Q: The target is a YCII-related domain-containing protein from Micrococcales, with this sequence: MTTYLVLLAGAENEWSDADPADRARWHQEHLTFGRVVGDAILGGEALAGVDTATTLRRRTGTVQLTDGPFAETAEQIGGFYLIEATDLDQVVTWCALLPEIYSIEIRPCIQLEGPEA

The starting nanobody, numbered sequentially along its chain, is: QVQLQESGGGLVQAGGSLRLSCAASGSSFDFALMGWYRQAPGKEREFVAGITDDGKTKYADSVKGRFTISRDNAKNTVYLQMNSLKPEDTAVYYCAVAEFPWSRRFLDDSRRYDYWGQGTQVTVSS

In silico complex, binder last:
């Protein structure tokens, strides 16, 4: 079993501006995803809009803060799931149940070796 | 704008029963997770029971066998049937919900719930 970070990205106005029937369908797709993936969902969150993001950099030894995300793109991360799965193919199969409006990035988590191991 | 309203609390003798209800308004969607927490004076809020949209349940050990969680998705309402009540069950009971399935394995993780009610008092006298 490997843990995967599943990042849900899209244009923020697509969800907020969609008509009610589309939003209801997309919500039902999330519920279906939840039922199918089951106990393998370890966590997740919906994120506040990108206008609430803060980027911190300390490359010169001083804290530098910039409003906004660290990368400016056409799509912004709006939520995530943390999922336990046997392999990437399983995660892809499950994520195909999620709303079509998302671009979904799937990244395996790794275990870091402890000191002296 | 999800708002939660608990009802059904009150005073009851040890060994008695109460049924709590919590109606959610401000959403036209089913909630992926619904649950009950409680807080006694001077104690931290603790998990009581949780239920998913398709009926998977989890209970705290202290209430298992005595309490039953259920839900009516058409009414966006979650229920807690409390039987064989003990003085130790005295607390303010809060309902909590999440619109998305942030966790189905850890229904007892309070961070997975997005909206919380104002609470209803349950008092169990000996």
């Amino acid at each position: 079993m490997t843990t995967y970070l599943v990042l849900l990205a899209g244009a923020e106005n697509e969800w907020s501006d969609a008509d009610p029937a589309d939003r209801a369908r997309w919500h039902q797709e999330h519920l279906t995803f939840g039922r199918v993936v089951g106990d393998a969902i370890l966590g997740g969150e919906a994120l506040a809009g990108v206008d609430t993001a803060t980027t911190l950099r300390r490359r010169t030894g001083t804290v530098q803060l910039t409003d906004g995300p660290f990368a400016e793109t056409a799509e912004q991360i709006g939520g995530f799931y943390l999922i336990e799965a046997t392999d990437l193919d399983q995660v892809v199969t499950w994520c195909a149940l999620l709303p079509e409006i998302y671009s979904i990035e799937i990244r395996p988590c790794i275990q870091l070796e402890g000191p002296e191991a | 704008q999800v708002q939660l309203q608990e009802s059904g609390g009150g005073l009851v003798q040890a060994g008695g029963s109460l049924r709590l209800s919590c109606a959610a308004s401000g959403s036209s969607f089913d909630f992926a997770l619904m649950g009950w927490y409680r807080q006694a004076p001077g104690k931290e809020r603790e998990f009581v029971a949780g239920i998913t949209d398709d009926g998977k349940t989890k209970y705290a050990d202290s209430v298992k066998g005595r309490f039953t969680i259920s839900r009516d998705n058409a009414k966006n309402t979650v229920y807690l049937q409390m039987n064989s009540l003990k003085p130790e069950d005295t607390a303010v009971y809060y309902c909590a919900v999440a619109e998305f399935p942030w966790s189905r394995r850890f229904l007892d993780d309070s961070r997975r719930y997005d909206y919380w009610g104002q609470g209803t008092q349950v008092t169990v006298s000996s």

A: All structures and binding outcomes here are computer predictions, not measurements.

Q: The first candidate carries A98S in the binder's CDR3. What does it do?

A: A98 has no steady contact with the target, yet serine greatly reduces predicted binding. The model finds no reliable pose, and contacts do not explain why. The starting design remains the parent sequence, the best so far, on which the next substitution is made.

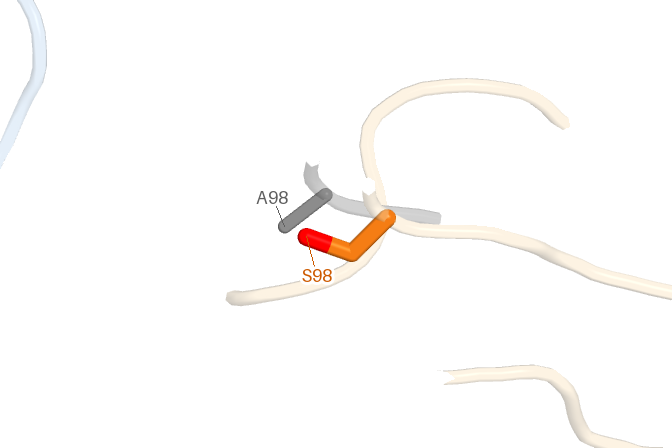
A98S has no target residue near enough to draw; close-ups show the old side chain in gray, the new one in orange and target residues in blue. Each close-up shows one of several predicted models, with close polar atoms joined by dashes; the text follows the consensus of the predictions, so the two can differ.

Q: What about P101L, also in CDR3?

A: The proline rests against target H30, G34 and Y81. Leucine gives a poorer predicted binder with no dependable placement. Proline's compact ring may suit this surface, or may hold the loop in shape.

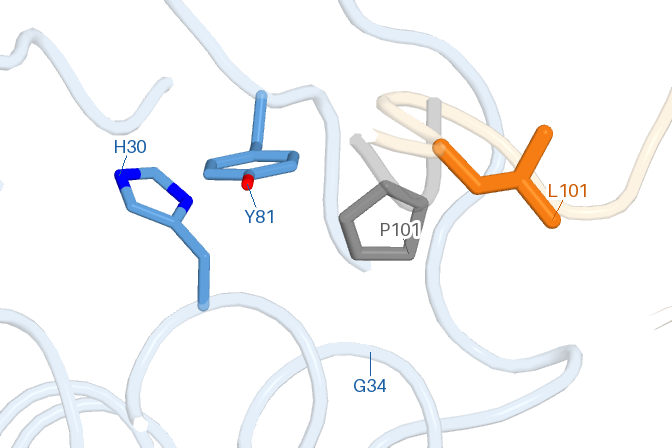
P101L is shown with target H30, G34 and Y81.

Q: And P101H?

A: This replaces the same proline beside target H30, G34 and Y81, and predicted binding is again reduced. The pose is uncertain, but the similar result with a hydrophobic and a polar replacement suggests that size or backbone shape matters more than polarity.

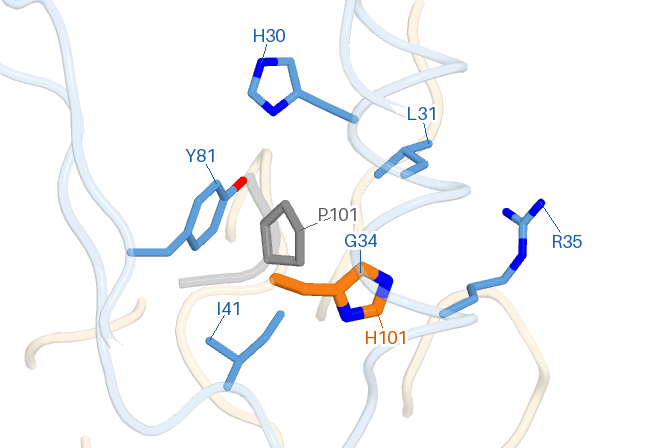
P101H is shown among target H30, L31, G34, R35, I41 and Y81.

Q: What happens with F100L and R104L together in CDR3?

A: F100 lies against target H27 and H30. R104 touches target G34, R35 and G38, and hydrogen-bonds to the G34 backbone. The pair is predicted to destabilize the complex, and no clear pose emerges. Leucine supplies neither an aromatic ring nor a side-chain hydrogen bond, so either loss could be responsible.

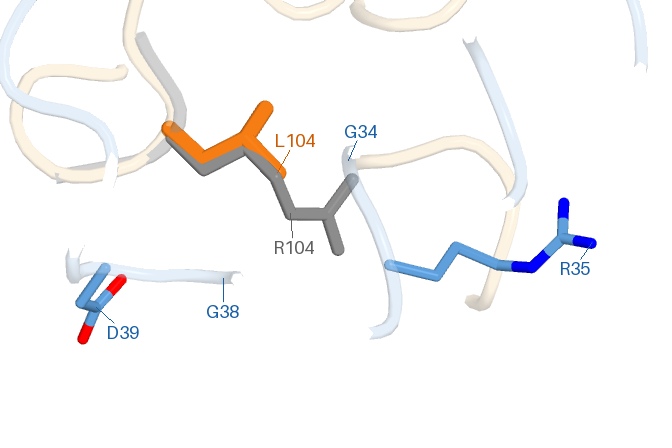
R104L is shown with target G34, R35, G38 and D39.

Q: How does D54E in CDR2 fare?

A: D54 sits against target R35. With glutamate, the candidate is much less likely to bind, by the model, and cannot be placed reliably. The charge is the same and the side chain only one carbon longer, so the contacts offer little explanation for so large an effect.

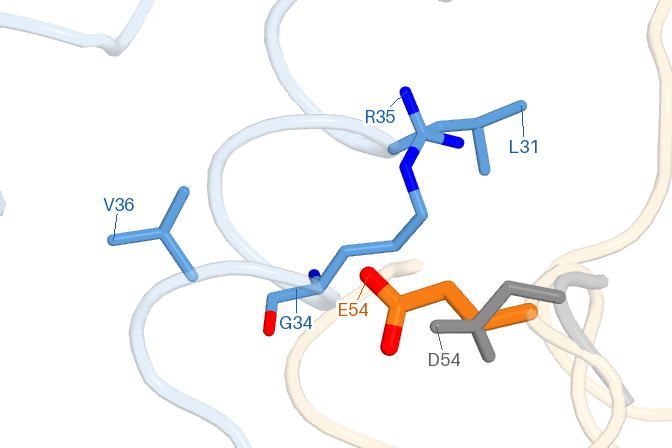
D54E, laid onto the earlier design's pose, is shown with target L31, G34, R35 and V36.

Q: What does F29S do in CDR1?

A: The phenylalanine touches target R23, A24 and H27. Predicted binding is essentially unchanged, and the parent sequence stays. Serine still touches target H27 and hydrogen-bonds to it, while binder D114 is no longer close to the like charge of target E45. These changes may offset the loss of the ring.

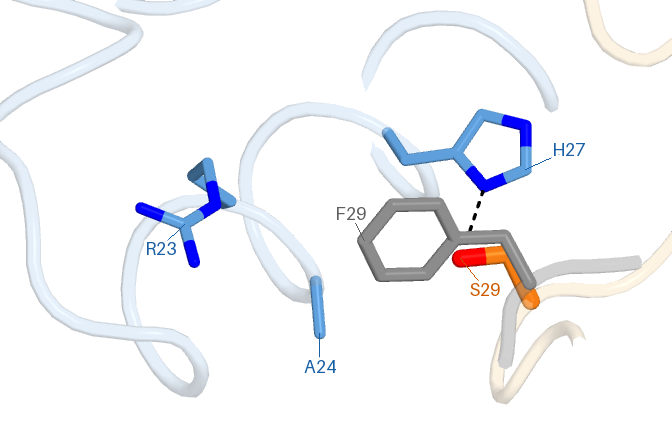
F29S is shown beside target R23, A24 and H27.

Q: What about R112W in CDR3?

A: R112 forms a salt bridge with target E45 and a hydrogen bond to the backbone of target G44. Tryptophan improves predicted binding. It gives up both polar links and lies against target G43 and G44. Glycines leave a strand's backbone accessible, and a flat ring may cover it well in this pose. R112W enters the parent sequence.

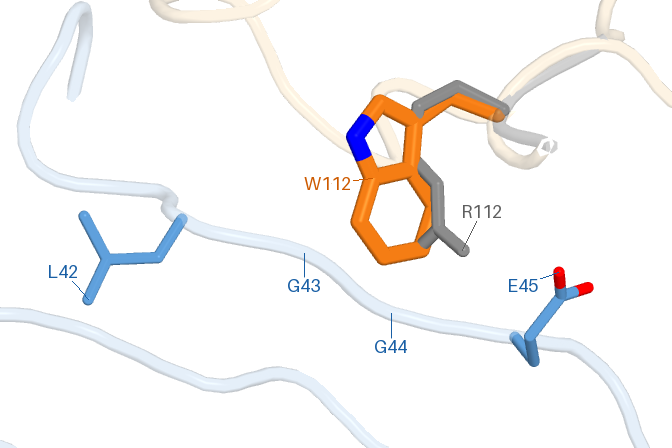
R112W is shown with target L42, G43, G44 and E45.

Q: The next candidate adds R104E and D109N, both in CDR3. What follows?

A: R104 contacts target G34, R35 and G38, with its hydrogen bond to the G34 backbone, while D109 has no steady partner. The result is a better predicted binder, and both substitutions are carried forward.

The pose shifts. Binder F29 gains contact with target Q28 and L31, and binder E99 gains a hydrogen bond to target H27. Binder D30 loses its backbone hydrogen bond to that histidine, and binder D53 and D54 stop packing against target R35. N109 still has no steady partner, and E104 sits near target D39, a pairing of like charges that is normally unfavorable. The gain may therefore come from the overall repositioning, and neither substitution can be credited alone.

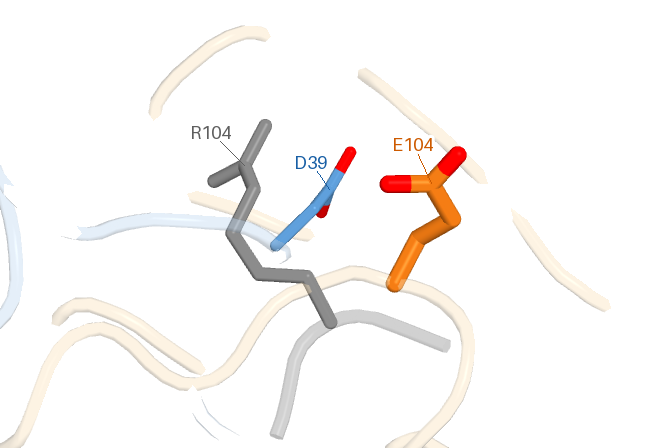
R104E is shown near target D39, with the old binder laid onto the new pose.

Q: What does F29S do in this parent sequence?

A: F29 now touches target A24, H27, Q28 and L31. This time serine sharply reduces predicted binding and leaves no trustworthy pose. The ring has probably become more important since the shift extended its contact along the target helix. A substitution tolerated in one pose can be costly in another.

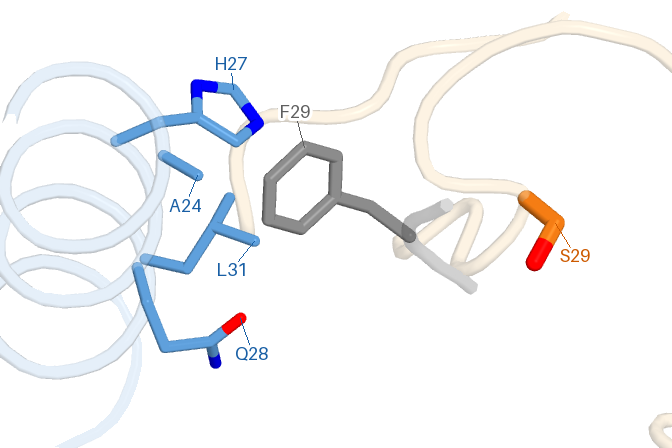
F29S is shown with target A24, H27, Q28 and L31.

Q: And R111Y in CDR3?

A: R111 lies against target E45 and forms a salt bridge with it. Tyrosine is predicted to destabilize the complex severely. No firm pose is available, but a neutral ring cannot replace the charge pairing, which is a plausible cause.

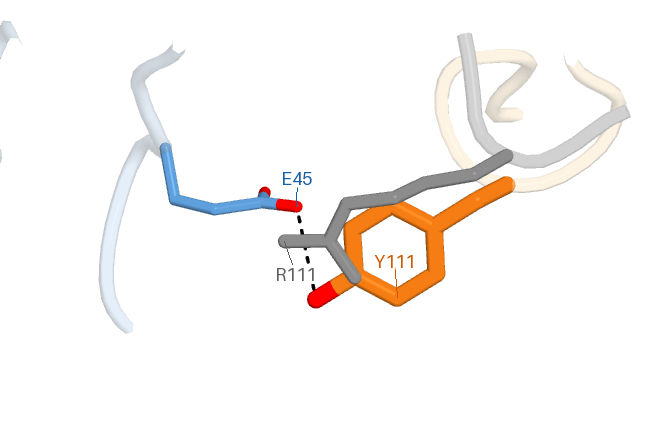
R111Y is shown beside target E45.

Q: What about F106Q combined with R111D?

A: In CDR3, F106 touches target L42, while R111 pairs with target E45. This candidate is a far poorer predicted binder, without a reliable placement. Glutamine could weaken a hydrophobic contact, and aspartate could turn attraction to target E45 into repulsion. That fits the R111Y result, although the two substitutions' effects cannot be separated here.

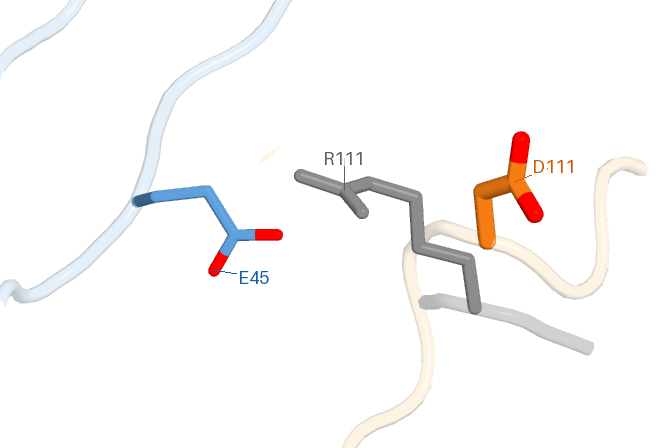
R111D is shown beside target E45.

Q: How does S28I in CDR1 turn out?

A: S28 makes no steady target contact. Predicted binding is improved with isoleucine, which joins the parent sequence. It only grazes target A24. It may add a little hydrophobic surface next to binder F29 or influence the loop's shape, but so light a contact does not fully explain the gain.

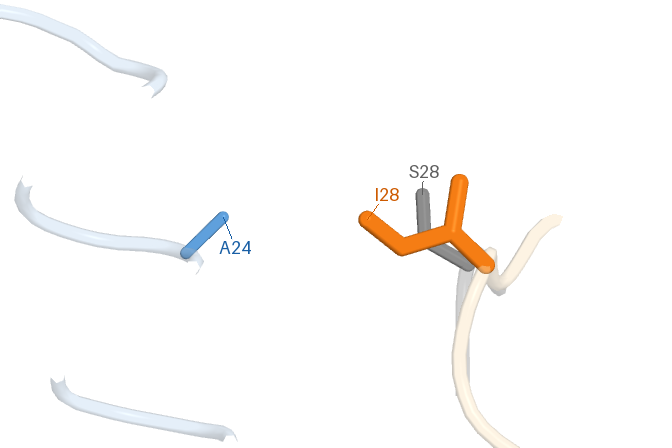
S28I is shown near target A24.

Q: What does F100W do?

A: F100 now nestles among target L31, G34, I41 and Y81. By the model, tryptophan makes the candidate much less likely to bind. Its placement is unresolved, though the larger ring system may not fit this mostly hydrophobic patch.

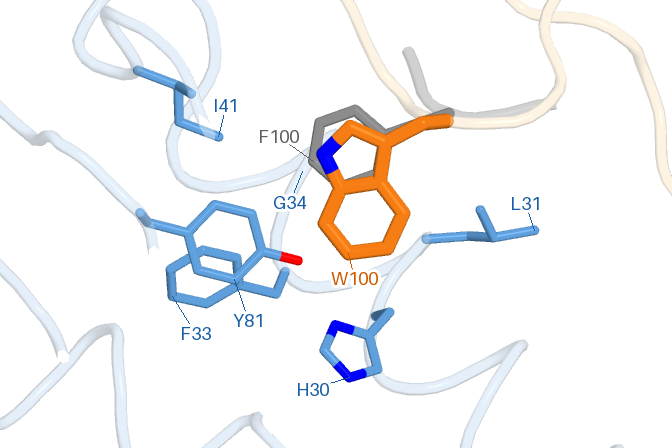
F100W, laid onto the earlier design's pose, is shown with target H30, L31, F33, G34, I41 and Y81.

Q: And F100G?

A: This removes the side chain touching target L31, G34, I41 and Y81. Predicted binding is greatly reduced, again with no convincing pose. Glycine would leave the patch uncovered and loosen the loop. Together with F100W, this suggests that phenylalanine's size and shape suit the site.

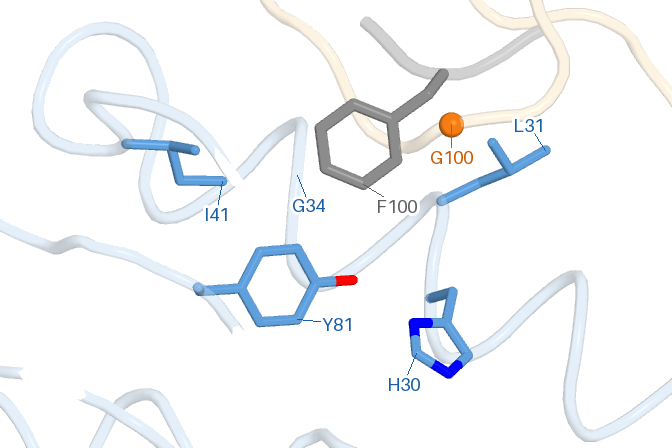
F100G is shown with target H30, L31, G34, I41 and Y81.

Q: W112R restores the starting residue at that position. What happens?

A: In the current parent sequence, W112 only brushes target G43, G44 and E45. Arginine is predicted to stabilize the complex and is kept. It recovers the hydrogen bond to the target G44 backbone and the salt bridge with target E45. Tryptophan's earlier advantage probably depended on close packing that has since loosened, perhaps through the pose shift, so the polar links are now worth more.

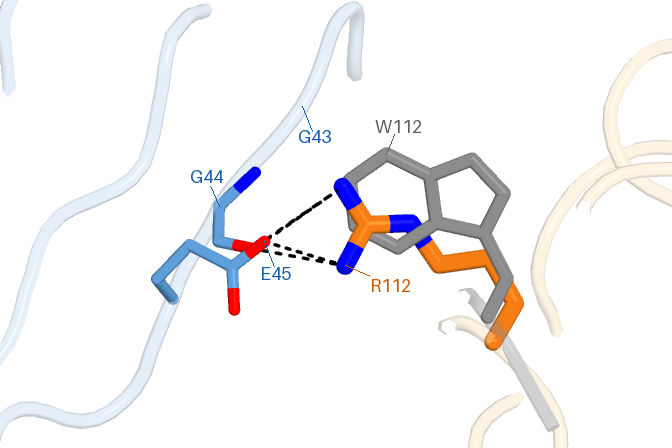
W112R is shown with target G43, G44 and E45.

Q: What about P101G?

A: P101 now rests on target L31, G34 and R35. Glycine yields a much poorer predicted binder that the model cannot place with confidence. Larger residues in the earlier pose and a smaller one here are all disfavored, which suggests that proline's ring provides both fit and rigidity.

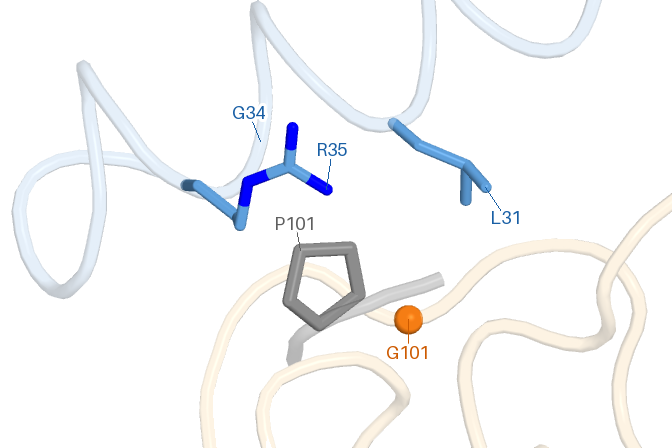
P101G is shown with target L31, G34 and R35.

Q: And R112K?

A: R112 hydrogen-bonds to the target G44 backbone and pairs with target E45. Predicted binding is about unchanged, so the parent sequence keeps arginine. Lysine makes both of the same links, suggesting that either long, positive side chain can serve in this pose.

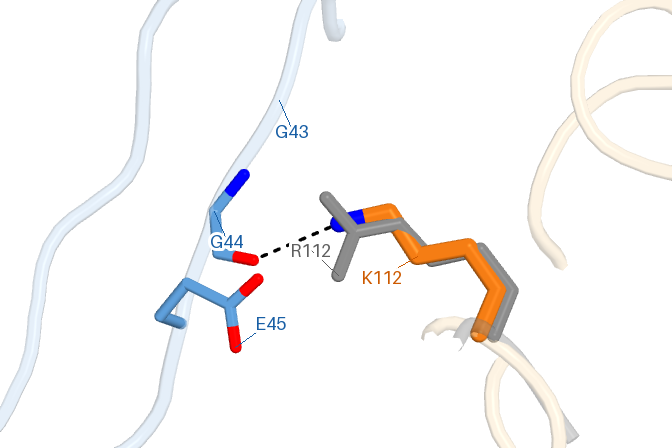
R112K is shown with target G43, G44 and E45.

Q: Which design is best overall?

A: It carries S28I, R104E and D109N, with position 112 back to arginine. It is a far better predicted binder than the start, and its interface is modelled with confidence.

Its sequence is: QVQLQESGGGLVQAGGSLRLSCAASGSIFDFALMGWYRQAPGKEREFVAGITDDGKTKYADSVKGRFTISRDNAKNTVYLQMNSLKPEDTAVYYCAVAEFPWSERFLDNSRRYDYWGQGTQVTVSS

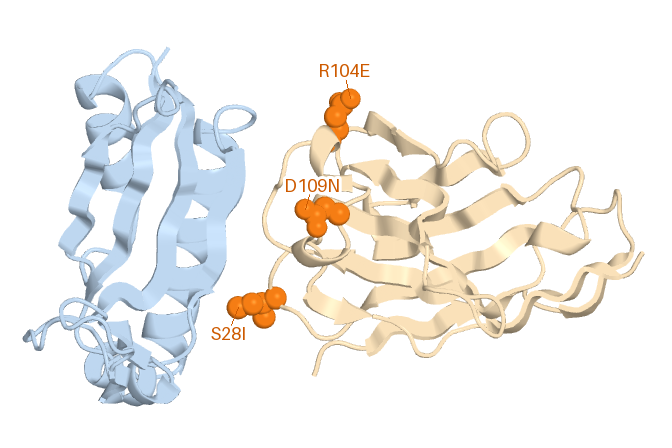
The whole final complex is shown with the target in pale blue, the binder in pale orange and the side chains that differ from the start as orange spheres.

Q: What does this target want from a binder?

A: Along the target helix, the predictions favor well-fitted hydrophobic rings. Binder F29 covers target A24, H27, Q28 and L31. Binder F100 reaches target H30, L31, G34, I41 and Y81, with a proline beside it at 101. Isoleucine is favored at binder position 28, at the edge of the site.

At the target strand, they favor positive charge facing E45: arginine at binder position 111, and arginine or lysine at 112, which also bonds to the target G44 backbone. Binder E104 and N109 are supported only as a pair.

Other modelled contacts are not tested individually. Binder W102 and F106 cover the target's I41 to G44 stretch, binder D53 pairs with target R35, and binder E99 hydrogen-bonds to target H27. Binder R105 bonds to the backbone of target D39 and I41.

In the binder, the predictions argue against replacing P101, enlarging or removing the ring at 100, losing the positive charge at 111, or putting serine at 29 in the final pose. They also strongly disfavor A98S and D54E in the starting design, however conservative those substitutions look.